# Mutating a minibinder against a DUF1499 protein

A phenylalanine on a loop offered a broad aromatic face at this binding site, which lay on a bacterial DUF1499 domain-containing protein. Against it stood a minibinder of 83 residues.

Target sequence: MSSEQLGVKQGKLAPCPDKPNCVSSQSTSEKNGMEPISYNGTAEDALTKLKSILTNRDRTKVVEADTHYIRAEETSKLMKFVDDIEFYIDTAGEHIHFRSASRKGYSDFGVNKKRMEEIKEAFEK

Starting binder: SEIKILANILIEVKRFYSVKLTLLNESKQRLPELQQNPQLADPDDPDDTPESYEFFIPMYKKILKITKKIIKIIIKKLKKLIA

Predicted structure:
Amino acid sequence: MSSEQLGVKQGKLAPCPDKPNCVSSQSTSEKNGMEPISYNGTAEDALTKLKSILTNRDRTKVVEADTHYIRAEETSKLMKFVDDIEFYIDTAGEHIHFRSASRKGYSDFGVNKKRMEEIKEAFEK
Amino acid sequence: SEIKILANILIEVKRFYSVKLTLLNESKQRLPELQQNPQLADPDDPDDTPESYEFFIPMYKKILKITKKIIKIIIKKLKKLIA
Repeated sequence: MSSEQLGVKQGKLAPCPDKPNCVSSQSTSEKNGMEPISYNGTAEDALTKLKSILTNRDRTKVVEADTHYIRAEETSKLMKFVDDIEFYIDTAGEHIHFRSASRKGYSDFGVNKKRMEEIKEAFEK
Repeated sequence: SEIKILANILIEVKRFYSVKLTLLNESKQRLPELQQNPQLADPDDPDDTPESYEFFIPMYKKILKITKKIIKIIIKKLKKLIA
């Protein structure tokens, strides 16, 4: 999926394609689904914490940020695969929804899921 | 650690293999379609021709064979480091 089709529309991030190289907190599929991140406090504090976590990750660049949305790109060290990482802060439910997906290929061998597990763990500390 | 670095390299090489395998399969599907109906060719894609896919298919097969050998080498090195 190209970066121009990313973002939030009516509270929804882009769906995951039918491929194992995408995870989303808004997918109901067992293959692509993950639980969202719960947060306390203001959306602004959650956003600031997310930005800090993302900028501390290797080869990760925040490329778009809004009051309720962040997009980052993580580039792999050797082959330069780019994965898109998105967050949408849902103030109604006090959840951070996310999508992490590879641009190319079929299988990512668990890279996107592991990335989101790491970010979620860092945020919930 | 050396094991973590090599494991990450293995994942990247496997992802590269997956991308090239997809391109091979798409080329193998597209070639006979264009041979039977040349009108299906995308005029905006200069590579969407039978000649291109006839070149791409053996190229991708060779890349996949080499990449698979590299994967086996990395796995062998990881097993040696773990032992």

Every structure and outcome here reflects how a prediction model saw the interface, and none was measured in a laboratory.

The starting binder met the target through helix 1. Its Glu12 and Phe16 faced the target stretch from Ser76 to Met79, while its Lys14, Arg15 and Val19 lay across a patch that included target Phe81, Asp83 and Phe109. Each step mutated the parent, meaning the best design so far, and a mutation was carried forward only if it ranked higher.

## Step 1: S18D

Binder Ser18, on helix 1, only grazed target Tyr106, Ser107 and Phe109. The S18D variant ranked higher and became the parent. Asp18 hydrogen-bonded to the backbone of Tyr106 and Ser107 and rested against Tyr106 and Phe109. A carboxylate is a good acceptor for exposed backbone NH groups, which probably explained the gain.

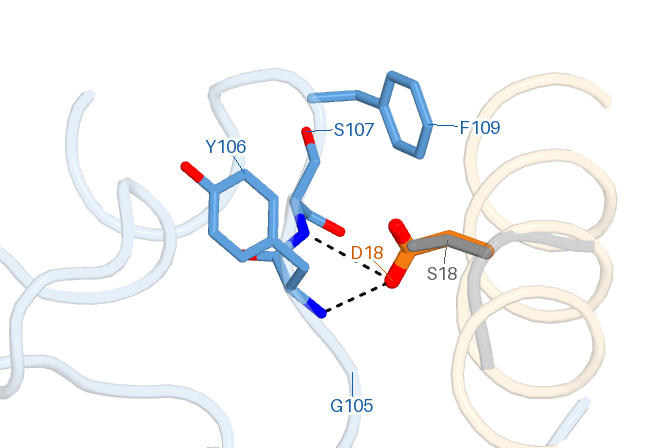
S18D, with the old side chain in gray, the new one in orange, and target Gly105, Tyr106, Ser107 and Phe109 in blue. Here and below, any dashes link polar atoms that lie close in one sampled model; the text counts only contacts that most of the models share.

## Step 2: R15L

R15L replaced a binder arginine that formed a salt bridge with target Asp83, hydrogen-bonded to Ser102 and lay against Phe81, Asp108 and Phe109. The predicted loss was large. No reliable binding pose emerged, presumably because leucine offered hydrophobic surface without arginine's reach, charge or hydrogen-bond donors.

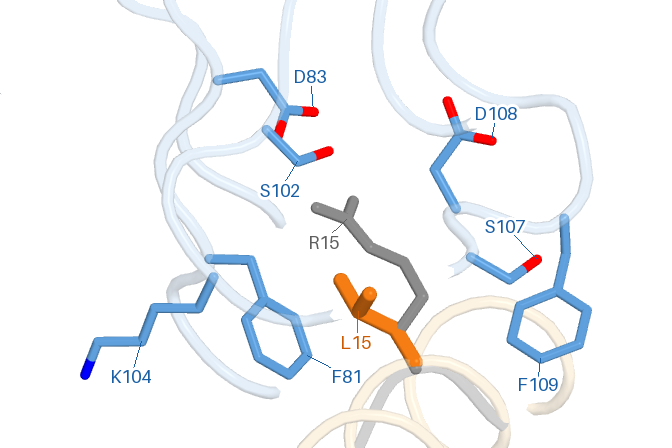
R15L overlaid on the parent's pose, near target Phe81, Asp83, Ser102 and Phe109.

## Step 3: D18Y

D18Y put an aromatic ring where the binder's aspartate had bonded to the backbone of target Tyr106 and Ser107. It scored far below the parent. Tyr18 touched only target Phe109, and that contact apparently could not compensate for the lost hydrogen bonds.

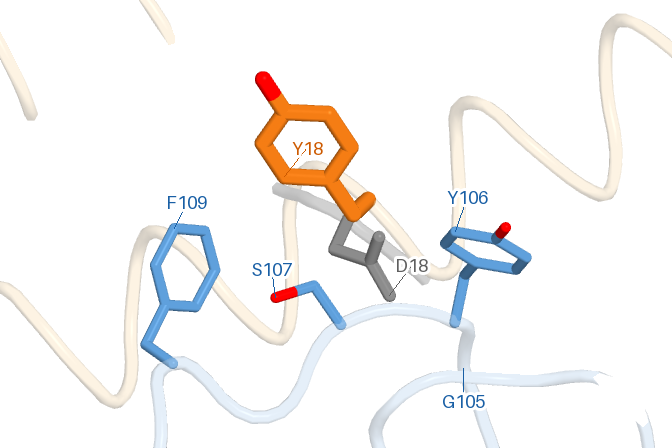
D18Y beside target Gly105, Tyr106, Ser107 and Phe109.

## Step 4: E12R

Binder Glu12 hydrogen-bonded to target Ser76 and to the backbone of Lys77, Leu78 and Met79, while nestling against Ser76 and Leu78. Reversing its charge with E12R was predicted to destabilize the complex severely. The binder could not be placed with confidence. The target loop probably presented hydrogen-bond donors, which would suit a carboxylate far better than arginine, itself a donor.

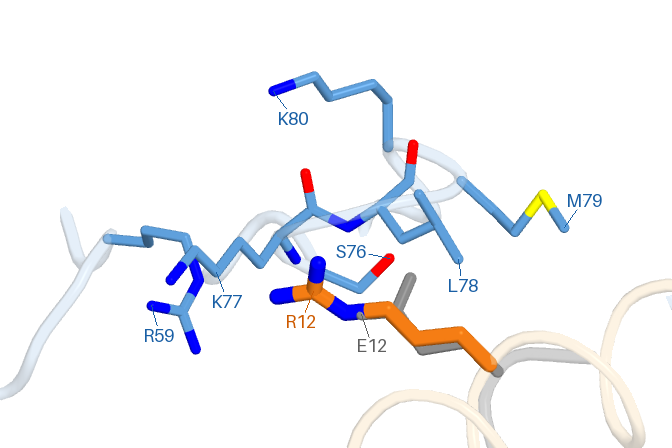
E12R superimposed on the parent's pose, with target Arg59 and Ser76 through Lys80.

## Step 5: T22V

Farther along helix 1, binder Thr22 made only glancing contact with target Tyr106. T22V, which exchanged a hydroxyl for a methyl group, was predicted to be beneficial and joined S18D in the parent. Val22 settled against target Gly105. Glycine leaves its backbone accessible, and a small nonpolar group may have fitted there without the cost of stripping water from a hydroxyl.

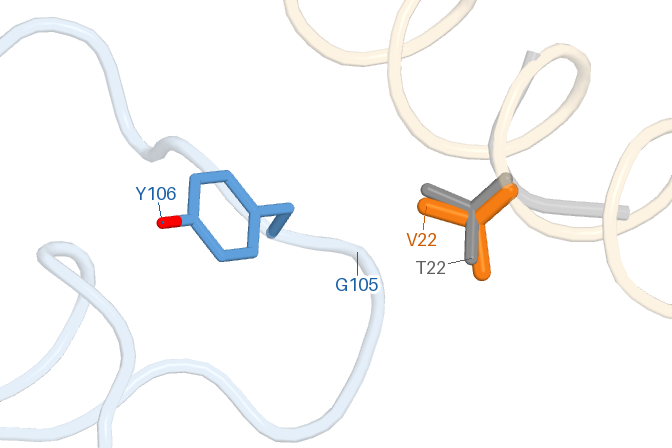
T22V next to target Gly105 and Tyr106.

## Step 6: E12M

E12M substituted a flexible, uncharged side chain for the binder glutamate that engaged target Ser76 through Met79. The variant ranked much lower, and its pose was uncertain. Methionine roughly matches glutamate in length, so filling the space seemed insufficient without the carboxylate's hydrogen bonds.

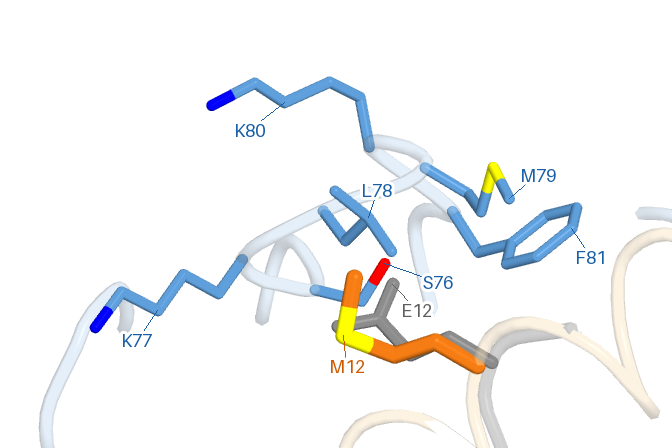
E12M laid over the parent's pose, alongside target Ser76 through Phe81.

## Step 7: F16L

Binder Phe16 leaned on target Met79, and F16L kept this helix 1 position hydrophobic while removing the ring. The mutation was predicted to be strongly deleterious. There was no dependable pose to inspect, but methionine often associates favorably with aromatic faces, and the smaller, branched leucine may have been unable to cover it.

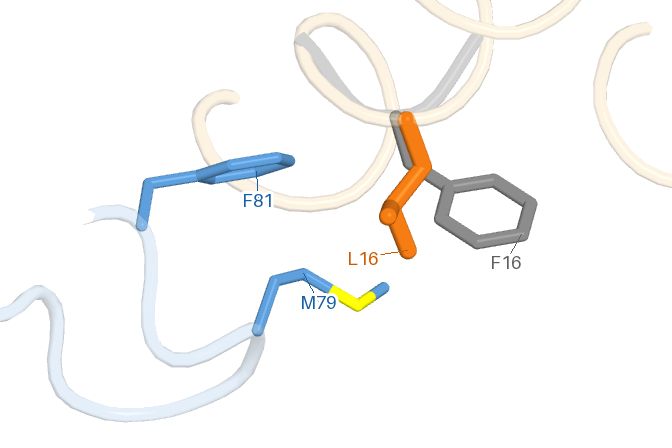
F16L overlaid on the parent's pose, with target Met79 and Phe81.

## Step 8: E54K

E54K reversed a charge on binder helix 2, where Glu54 had no persistent contact with the target. It was predicted to be neutral and was not kept. Lys54 also found no lasting partner, suggesting that this position lay too far from the interface for its charge to matter.

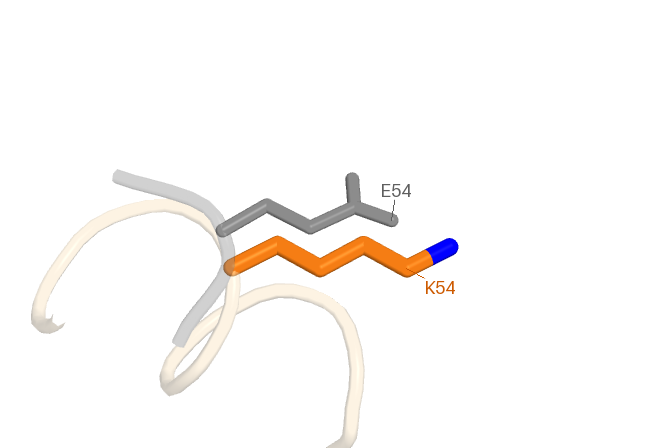
E54K, with no target residue near enough to be drawn.

## Step 9: R15F

R15F set an aromatic ring in place of the binder arginine that lay against target Phe81 and Phe109 and bonded to Asp83 and Ser102. The design scored well below the parent, a large loss that left no trustworthy pose. Together with R15L, this suggested that the polar bonds were needed even among aromatic neighbors.

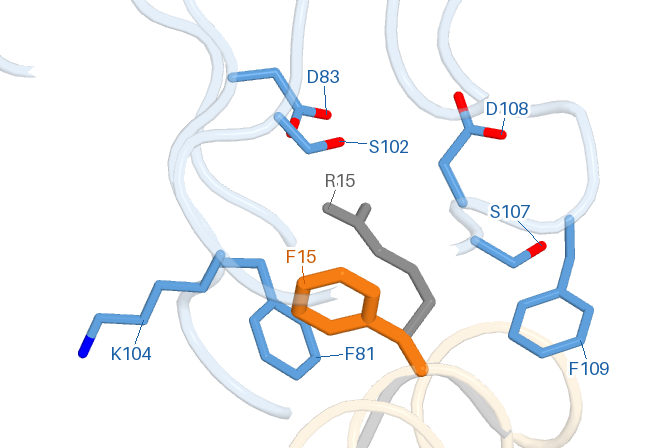
R15F placed on the parent's pose, among target Phe81, Asp83, Ser102 and Phe109.

## Step 10: E12K

E12K exchanged the binder carboxylate held by target Ser76 and the adjoining backbone for an amine. A large predicted loss followed, and the binding geometry was left unresolved. Like arginine, a charged lysine cannot accept hydrogen bonds, so it probably had little to offer this loop.

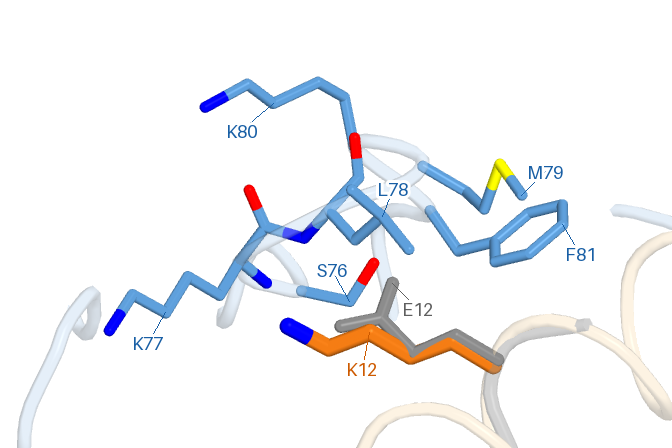
E12K superimposed on the parent's pose, beside target Ser76 through Phe81.

## Step 11: E12D

E12D shortened by one methylene the binder side chain that reached target Ser76 and the backbone of Lys77, Leu78 and Met79. The variant ranked lower than the parent.

Asp12 still hydrogen-bonded to Ser76 and the Leu78 and Met79 backbone, but the bond to Lys77 was gone. It made packing contacts with Leu78 and Met79, and binder Phe16 gained one with target Phe81. Keeping the carboxylate probably limited the damage, while glutamate's extra reach seemed necessary to engage the whole loop.

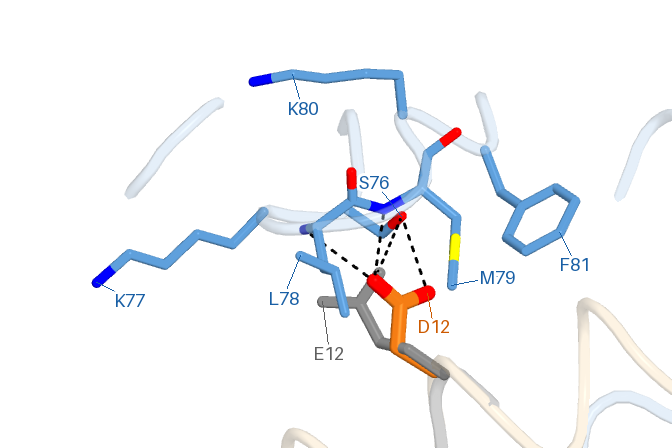
E12D with target Ser76 through Phe81.

## Step 12: P32A

Binder Pro32, in helix 1, made no sustained contact with the target. P32A ranked far lower, and no confident placement of the binder was found. The contacts did not explain this result. Proline restricts the backbone, so it may have helped shape the binder's own fold.

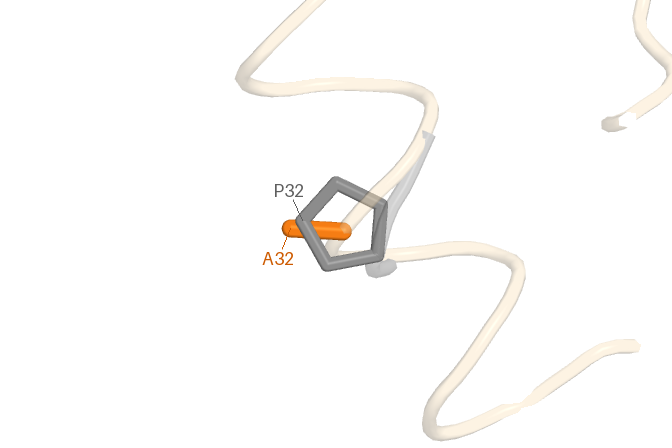
P32A laid over the parent's pose, with no target residue close enough to show.

## Step 13: K14M

Binder Lys14 lay against target Phe109, and K14M removed its charge while keeping a long, unbranched side chain. The result was a predicted gain, carried forward with S18D and T22V. Met14 touched the same ring. The likely advantage was the quality of that contact, since a nonpolar, polarizable thioether suits an aromatic surface and is easier to bury than lysine.

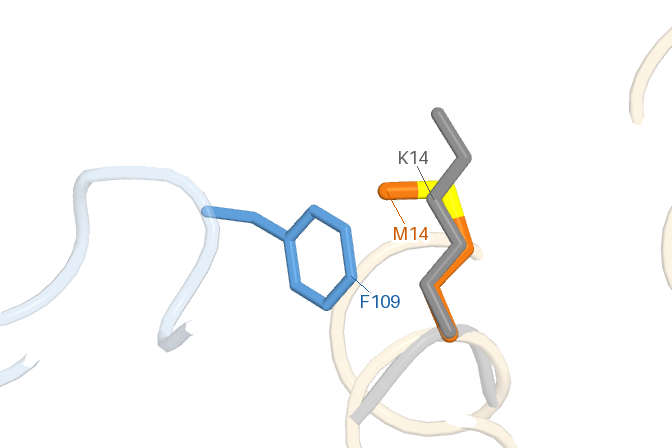
K14M beside target Phe109.

## Step 14: E12Y

E12Y introduced a bulky phenol where binder Glu12 had been hydrogen-bonded to target Ser76 through Met79. It was predicted to destabilize the complex greatly.

Tyr12 lost those bonds and rested on target Met79 and Phe81, and the pose shifted. Binder Arg15 came near the like charge of target Arg115, while binder Asp18 lost contact with target Phe109. Replacing this anchor with a ring thus appeared to disturb other parts of the interface too.

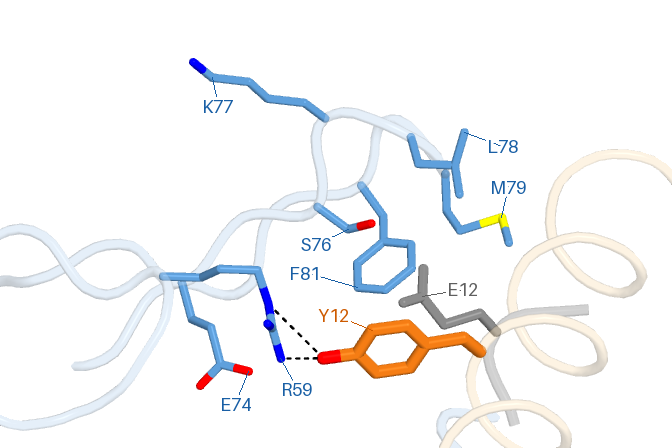
E12Y among target Arg59, Glu74, Ser76 through Met79, and Phe81.

## Step 15: D18M

In the parent, binder Asp18 bonded to the backbone of target Tyr106 and Ser107 and fitted against both residues and Phe109. D18M scored below it. Met18 preserved the packing but made none of the hydrogen bonds. That retained packing may explain why it lost less than tyrosine had in an earlier parent.

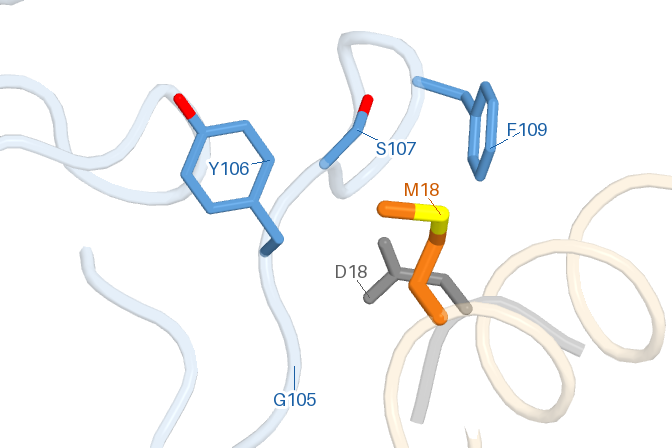
D18M near target Gly105, Tyr106, Ser107 and Phe109.

## Step 16: D18P

D18P placed a proline within binder helix 1, replacing the aspartate that held the target loop at Tyr106 and Ser107. The mutation was predicted to be highly deleterious, and it yielded no reliable pose. Besides removing the carboxylate, proline lacks a backbone NH and may have distorted the helix that carried the interface.

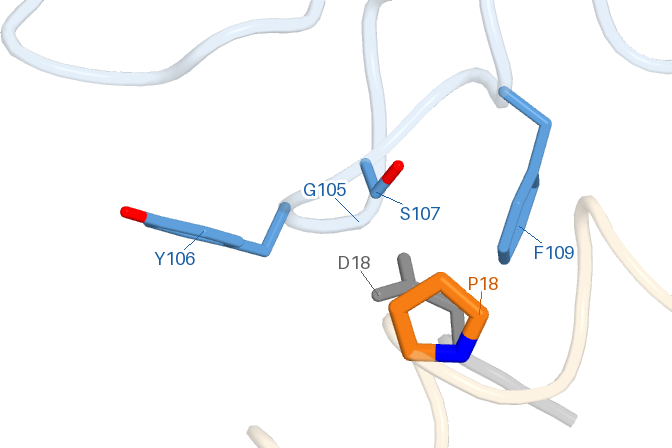
D18P overlaid on the parent's pose, with target Gly105, Tyr106, Ser107 and Phe109.

## Step 17: D18A

D18A trimmed to a methyl group the binder side chain that contacted target Tyr106, Ser107 and Phe109. The variant ranked far below the parent. Ala18 merely brushed Ser107 and Phe109, and binder Val22 lost its contact with target Gly105. Giving up both packing and hydrogen bonds probably made alanine more costly than methionine.

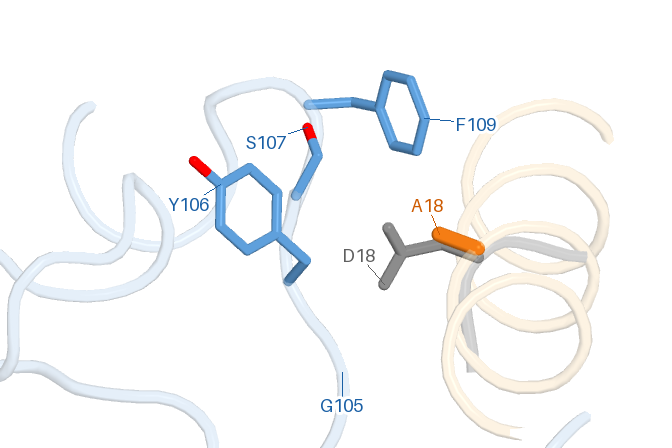
D18A next to target Gly105, Tyr106, Ser107 and Phe109.

## The resulting design

The best design combined K14M, S18D and T22V. It ranked far higher than the starting binder, and its interface was predicted with confidence.

Final binder: SEIKILANILIEVMRFYDVKLVLLNESKQRLPELQQNPQLADPDDPDDTPESYEFFIPMYKKILKITKKIIKIIIKKLKKLIA

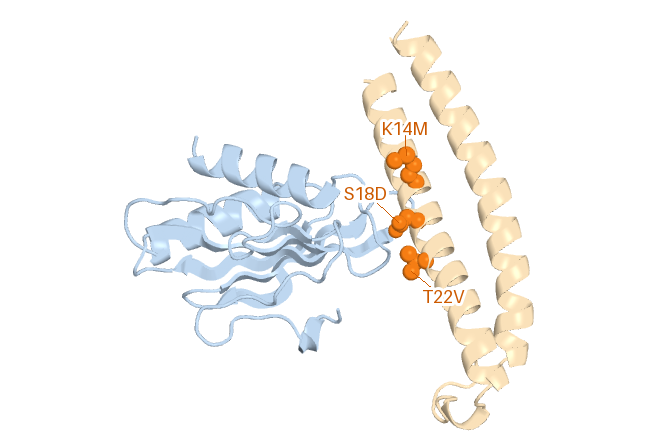
The whole final complex, with the target in pale blue, the binder in pale orange and the side chains that differ from the start as orange spheres.

## What this target wanted from a binder

The predictions favored a helix bearing charged anchors at binder positions 12, 15 and 18. Position 12 called for glutamate, whose carboxylate reached target Ser76 and the backbone from Lys77 to Met79. Position 15 called for arginine, which paired with target Asp83 and Ser102 amid aromatic rings. At position 18, aspartate did best, bonding to the backbone of target Tyr106 and Ser107. Both acids thus found partners in the target's backbone and needed no salt bridge.

Around these anchors, the predictions preferred nonpolar contacts: binder Met14 on target Phe109, binder Phe16 on target Met79, and binder Val22 on target Gly105. Binder Ile9 also touched target Leu78, and binder Val19 met target Phe81 and Lys104, although neither position was varied.

The changes to avoid, by these predictions, were hydrophobic replacements of any anchor, a positive charge or shorter acid at position 12, and leucine for the ring at position 16. Proline was disfavored at position 18, yet Pro32 was worth keeping over alanine even without a steady contact with the target.